# Tuning a nanobody against a core-binding domain protein

The target was the core-binding (CB) domain-containing protein from the Microgenomates group.

Target sequence: MPDTQSDSVKKDFIKYLDSLGLSPRSHKNYRSDLGYFLSWTILRIRSFGAYVESLTEVVPFLNKDLGREFKNYMTENSVPSKTINRRLSTLRHLSKFLTQSHVVDKDFAGGIENISSNYNKRPGINPVFNDFRSFLESEKVSPNTIKNYLSDIRHFLAWLENDNKQTGNLTN

Starting nanobody, numbered sequentially: QLQLVESGGGLVQAGGSLRLSCTASGSSSIMGWFRQGPGKEREFVAVINLEVGSTYYVDSVKGRFTISRDNAKNTLYLQMNSLKSEDTAVYYCAALLGLVSGYDYWGKGTRVTVSS

The predicted pose of the binder on its target:
């Protein structure tokens, strides 16, 4: 994992969280949520050749589309709604901090809504992934190949997350 | 569908400057420049995030290249200063829609040749 001690933006965000009067458990959860989000994001940014290592370097890639994709990723991996909503709350705190600190011009996460309690009934696959599956089926890709594509993507992303070994972030 | 057209490439002496332009038929919140040198893989150069107002550059161009946008003209720029022979490449403008979607829109490229 990239060394976060040289990351001035991350250090300042943690100080911001400290200023909120949070319990030690809440503070630990926000740090874990930040690590989860950063690991997920860094992998995606690196996939097109931008070898970022820190929150400071991630900032230029933050927008509402990325926030929506993060929410969709967790939904597709059956993360419990309470965990999703806690992680989205962390992202909203980060966006507010970055805006107030003039690191960014606009709040990129303020409009991201929580997942409803009905999510746990698994209302279905994220529409984008469902459309992707349907496209592969129309191209006559075998069911096993489709399953492997979707599984490999999910397992790879879960493997790269900072806290997947310690927190079980992808609980059933 | 977003269309991207690059321009401004050409022949320039080492140490010189050149400004590339990319005109887009629509908008994206994140836009960038990539390049592909002779016999090399396409590589990332620079990105600008129009929603958060920040930029990122590959180390080899930091301090020499500047990415910017003219929103009124819907035009992305790459100002390239202190050019070196290793900057010789076809430069591509790109719009990054989402990190998971697997879609990026690309222009056809503009050639930059830096002579010694």
């Amino acid at each position: 994992m990239p060394d976060t001690q040289s990351d001035s933006v991350k250090k300042d965000f943690i100080k911001y969280l400290d200023s909120l009067g949070l319990s030690p458990r809440s503070h630990k959860n926000y740090r874990s949520d930040l690590g989860y989000f950063l690991s997920w994001t860094i992998l995606r940014i690196r996939s097109f050749g931008a070898y970022v290592e820190s929150l400071t370097e991630v900032v230029p890639f933050l927008n509402k589309d990325l926030g929506r994709e993060f929410k969709n990723y967790m939904t597709e991996n059956s993360v419990p709604s309470k965990t999703i909503n806690r992680r989205l709350s962390t992202l909203r705190h980060l966006s507010k901090f970055l805006t107030q600190s003039h690191v960014v011009d606009k709040d990129f996460a303020g409009g991201i809504e929580n997942i409803s309690s009905n999510y746990n009934k698994r209302p279905g696959i994220n529409p984008v992934f469902n459309d992707f599956r349907s496209f592969l089926e129309s191209e006559k890709v075998s069911p096993n190949t489709i399953k492997n594509y979707l599984s490999d993507i999910r397992h790879f992303l879960a493997w790269l997350e900072n806290d997947n070994k310690q927190t079980g972030n992808l609980t059933n | 569908q977003l269309q991207l057209v690059e321009s401004g490439g050409g022949l320039v002496q080492a140490g010189g400057s050149l400004r590339l332009s990319c005109t887009a038929s629509g908008s994206s919140s994140i836009m960038g420049w990539f390049r592909q040198g002779p016999g090399k893989e396409r590589e990332f150069v620079a990105v600008i995030n129009l929603e958060v107002g920040s930029t990122y550059y590959v180390d080899s161009v930091k301090g020499r290249f500047t990415i910017s946008r003219d929103n009124a003209k819907n035009t992305l720029y790459l100002q390239m200063n202190s050019l070196k022979s290793e900057d010789t490449a076809v430069y591509y403008c790109a719009a990054l829609l989402g990190l998971v979607s697997g879609y990026d829109y690309w222009g056809k490229g503009t050639r930059v040749t830096v002579s010694s």

All structures here were modelled, so every effect on binding is a prediction, not a measurement.

## The rim around target residues 104 to 108

The G53Y+L97Y variant was predicted to bind about as well as the starting design, which remained the current lead. Binder Y53 rested against target D105, which glycine had only grazed, while binder Y97 merely brushed target D65. The pose shifted and binder V52 lost its backbone hydrogen bond to D105, possibly cancelling any gain.

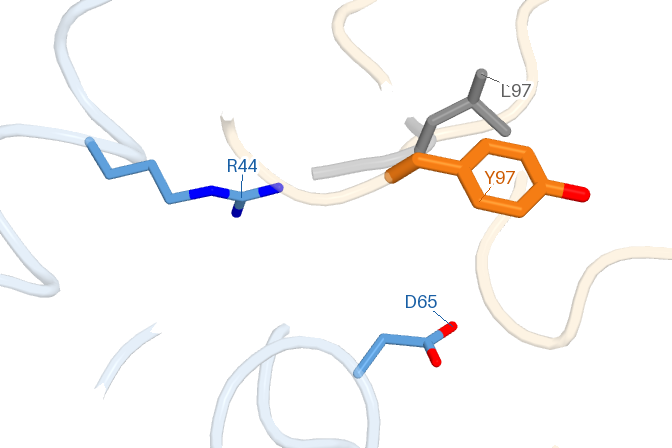
L97Y near target R44 and D65, with the old side chain gray, the new one orange and target residues blue. In every panel, a dashed line is a polar contact in that particular model; the text counts only contacts that most of the models share.

Variant I30L+V52F behaved as an improved binder in the predictions and became the current lead. Binder V52 had touched target V104 and bonded to D105; in a shifted pose, F52 reached target L62, V104, K106 and F108. Binder L30 kept target F61 but let go of N63. The ring's wider hydrophobic coverage is a plausible cause, though neither mutation was tested alone.

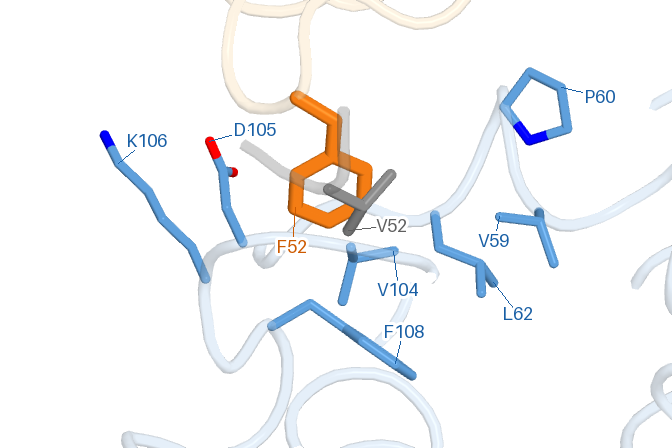
V52F among target residues including L62, V104, K106 and F108.

Applied to this binder, E51D+T55L was predicted to be neutral and was not kept. Binder position 51 exchanged packing against target N63 for a salt bridge with K106, while position 55 still only skimmed target P60. Surface salt bridges often yield little, because water already stabilizes both charges.

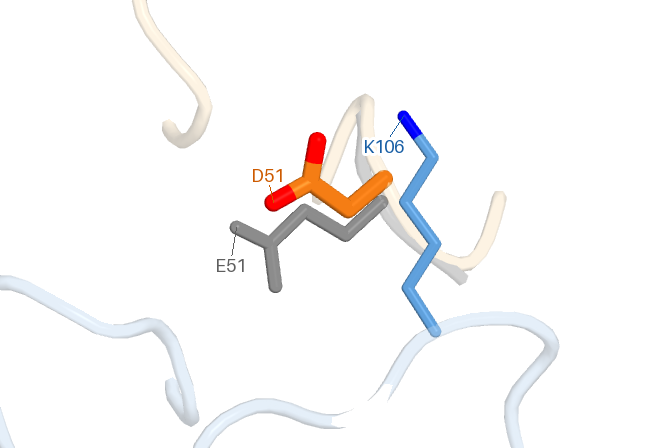
E51D beside target K106, with the old binder overlaid on the new pose.

## Target P60 to L62 and the F48 patch

Against the current lead, N49E+G102W was predicted to bind far more weakly and was dropped. Binder N49 had hydrogen-bonded to the backbone of target P60 and L62, whereas binder G102 had no consistent contact. The variant had no reliable pose. Glutamate cannot donate hydrogen bonds as asparagine does, but the bulky tryptophan may also have hurt.

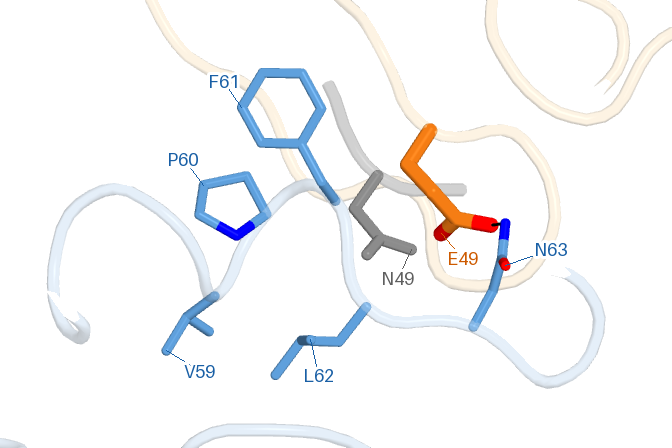
N49E beside target residues V59 to N63.

Variant N49R+S101H was modelled as a severely compromised binder and was also discarded. No dependable pose emerged. Binder S101 had only grazed target E69, so suspicion falls more on losing the N49 bonds. Arginine can donate hydrogen bonds, but may be too long to make these.

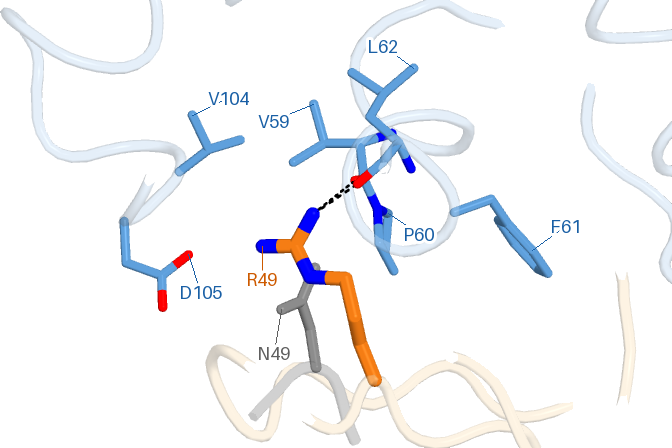
N49R with target V59 to L62, V104 and D105.

On its own, Y103F was predicted to benefit binding, and it joined the current lead. Binder Y103 had made no lasting contact, but F103 settled against target F48 as the pose shifted. Removing the hydroxyl probably suited this hydrophobic patch. Elsewhere, binder S29 gained packing against target N63, and binder F52 lost target K106.

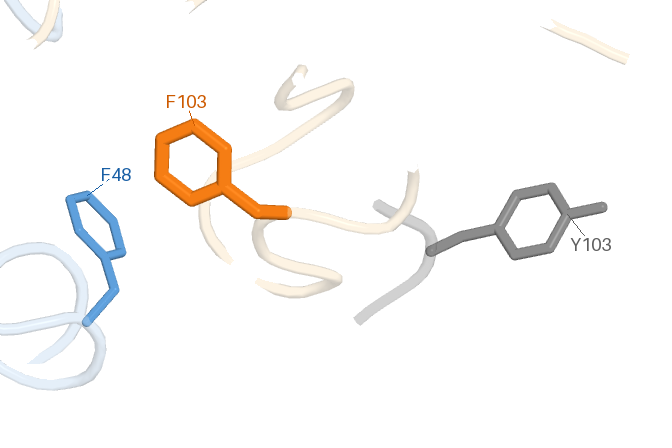
Y103F beside target F48, with the old binder overlaid on the new pose.

Compared with that lead, N49V+L96S was expected to bind much more weakly and was rejected. It could not be placed with confidence. Valine lacks the amide that tied binder N49 to the target backbone, and serine lacks the hydrophobic bulk that binder L96 laid against target F48. Either loss could have been responsible.

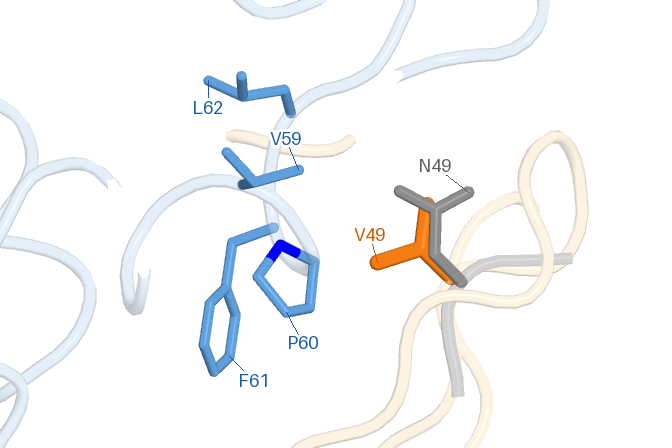
N49V near target V59 to L62, with the variant overlaid on the earlier pose.

## The surface around target F61

Variant Y56D behaved as a badly compromised binder in the modelling and was not retained. Binder Y56 had spanned target A50, V52, E57, P60 and F61, and this single mutation left no trustworthy pose. Aspartate probably covered too little of that surface, and would bring negative charge toward E57.

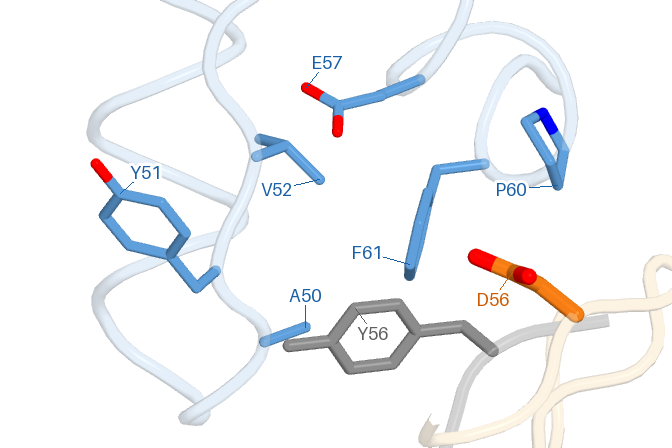
Y56D with target A50 to V52, E57, P60 and F61.

N49F+Y56E was predicted to be highly detrimental, leaving the current lead in place. It removed both the amide that bonded to target P60 and L62 and the ring that lay against target F61. The resulting pose was uncertain, and the two effects could not be separated.

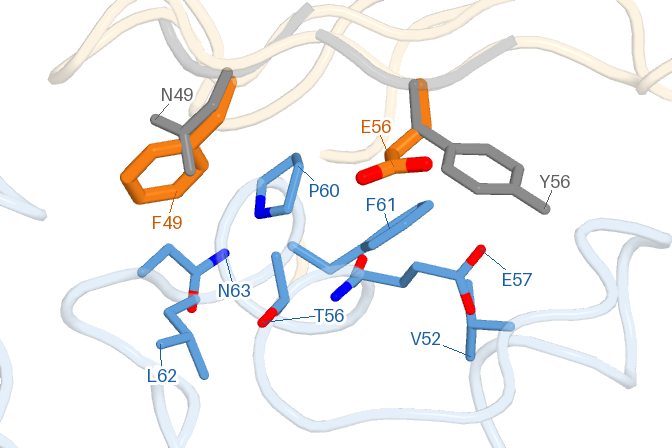
N49F+Y56E near target V52, E57 and P60 to N63, with the variant overlaid on the earlier pose.

The L30T+T55Y variant and the current lead were computed to bind about equally, so the lead stood. Binder position 30 traded packing against target F61 and N63 for a hydrogen bond to the P60 backbone, and binder Y55 hardly reached P60. Binder Y56 gained a bond to the target Y51 backbone but lost P60, while binder S29 lost target N63. These changes may have balanced out.

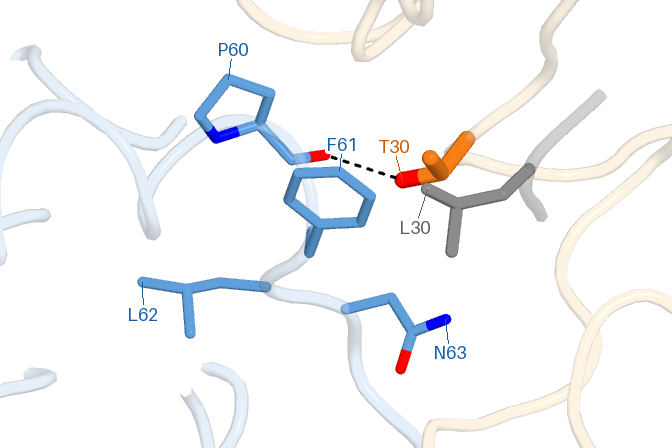
L30T alongside target P60 to N63.

## The edges at target E69 and V59

Variant G98A behaved as the current lead's equal in the predictions and was not adopted. Like glycine, the binder's alanine made only glancing contact with target E69, so the extra methyl apparently added little.

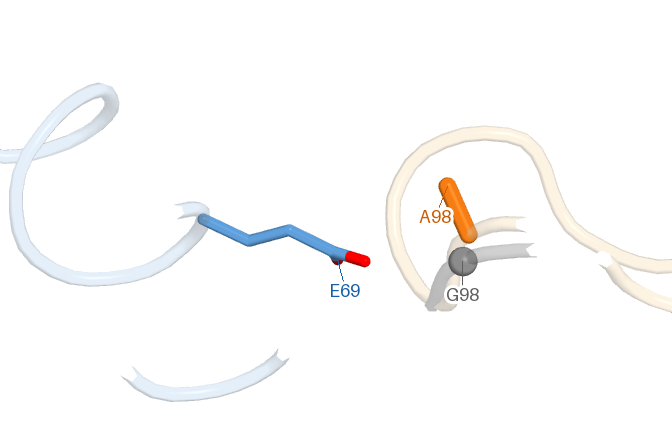
G98A next to target E69.

Applied to the current lead, F52H+G98S was predicted to be beneficial, and both mutations were carried forward. Binder F52 had leaned on target L62, V104 and F108; H52 hydrogen-bonded to the backbone of target V59 and L62 while contacting V59, P60 and V104. Binder S98 formed a hydrogen bond to target E69, although binder V100 lost its backbone bond there. Both new side chains found polar partners that their predecessors could not use, so either may explain the gain.

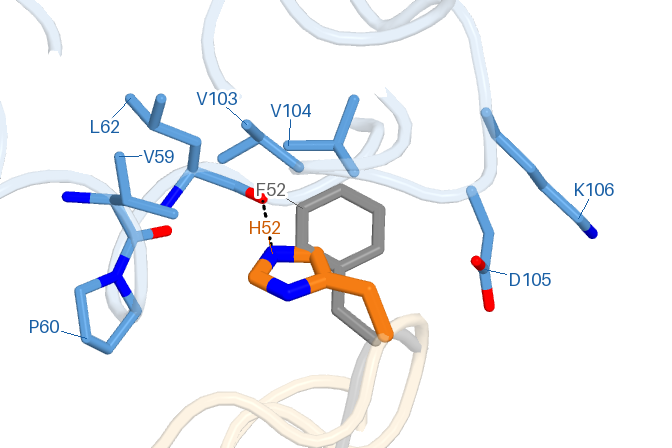
F52H among target V59, P60, L62 and V103 to K106.

## Binder Y56 and the CDR3 loop

Against this new lead, Y56I+L99N was predicted to bind far more weakly and was dropped. Binder I56 retained only target P60 and F61. Binder L99 had nestled against target R44, I45, F48 and L66, with a backbone bond to E69, whereas N99 touched just D65. The pose shifted and binder L97 picked up target R44 and L66, apparently too little to offset the lost packing.

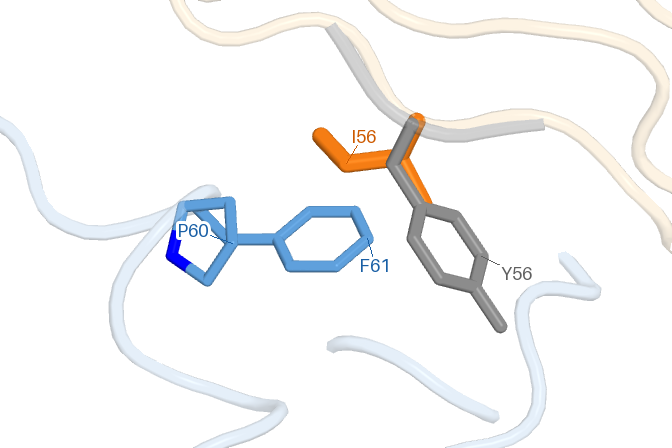
Y56I with target P60 and F61, with the old binder overlaid on the new pose.

Variant Y56W+S98T was modelled as a compromised binder and was not kept. Binder W56 preserved the tyrosine's contacts except target E57, and binder T98 still bonded to target E69, adding some packing. However, binder F34, L99 and V100 lost target F48, I45 and W40, respectively. The extra bulk of either mutation may have disturbed the fit.

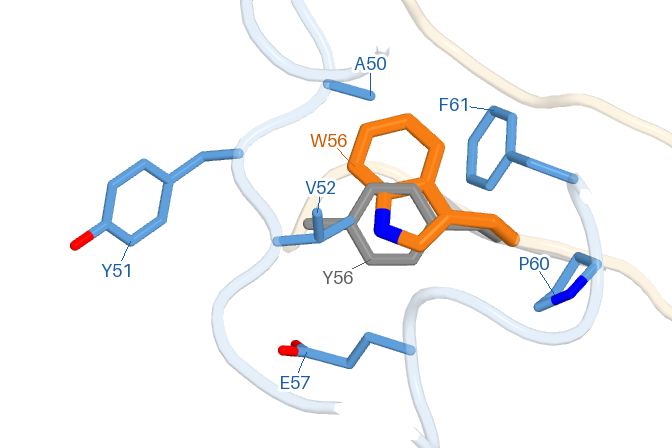
Y56W with target A50 to V52, E57, P60 and F61.

L99E+V100D was predicted to be strongly detrimental and was discarded. In a shifted pose, binder E99 left the leucine's largely hydrophobic site and sat near the like charge of target D65. Binder D100 had no stable contact, whereas valine had met target W40 and E69. Lost packing and charge repulsion probably both contributed.

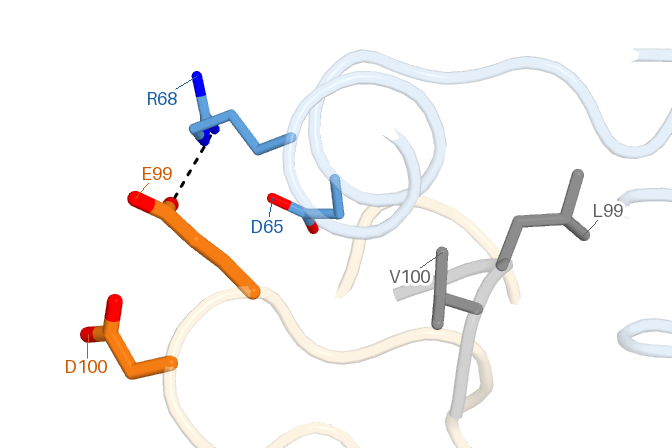
L99E+V100D near target D65 and R68, with the old binder overlaid on the new pose.

Relative to the current lead, L97G+L99K was computed to bind much more weakly and was rejected. Binder L97 had been peripheral and L99 well embedded, but neither replacement held a steady contact, and binder S98 lost its bond to target E69. Lysine may be unwelcome near target R44, and glycine may have loosened the loop.

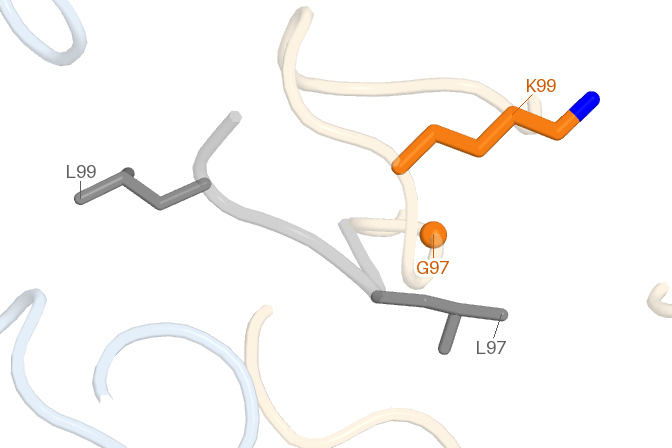
L97G+L99K, with the old binder overlaid on the new pose and no target residue close enough to draw.

## The whole interface

The best design carried I30L+V52H+G98S+Y103F. It was predicted to bind far better than the start, with a confidently modelled interface.

Final sequence: QLQLVESGGGLVQAGGSLRLSCTASGSSSLMGWFRQGPGKEREFVAVINLEHGSTYYVDSVKGRFTISRDNAKNTLYLQMNSLKSEDTAVYYCAALLSLVSGFDYWGKGTRVTVSS

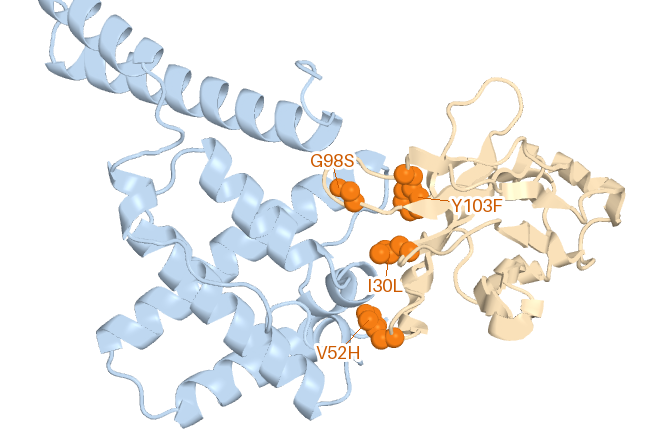
The final complex, with the target pale blue, the binder pale orange and the mutated side chains as orange spheres.

The predictions favored hydrophobic coverage of target F48 by binder F34, F44, L96, L99 and F103, with binder V100 against target W40. Around target F61, they favored binder L30, V47 and especially tyrosine at 56. They also favored compact hydrogen-bond donors: binder N49 and H52 against the target backbone from V59 to L62, and binder S98 against target E69, although H52 and S98 were only introduced together.

The predictions argued against aspartate at binder position 56 and against polar or charged residues at 99. Every variant replacing binder N49, Y56 or L99 fared worse, though only Y56D isolated one of them. Added bulk at binder positions 53, 55 and 97 brought no predicted gain in the combinations tried.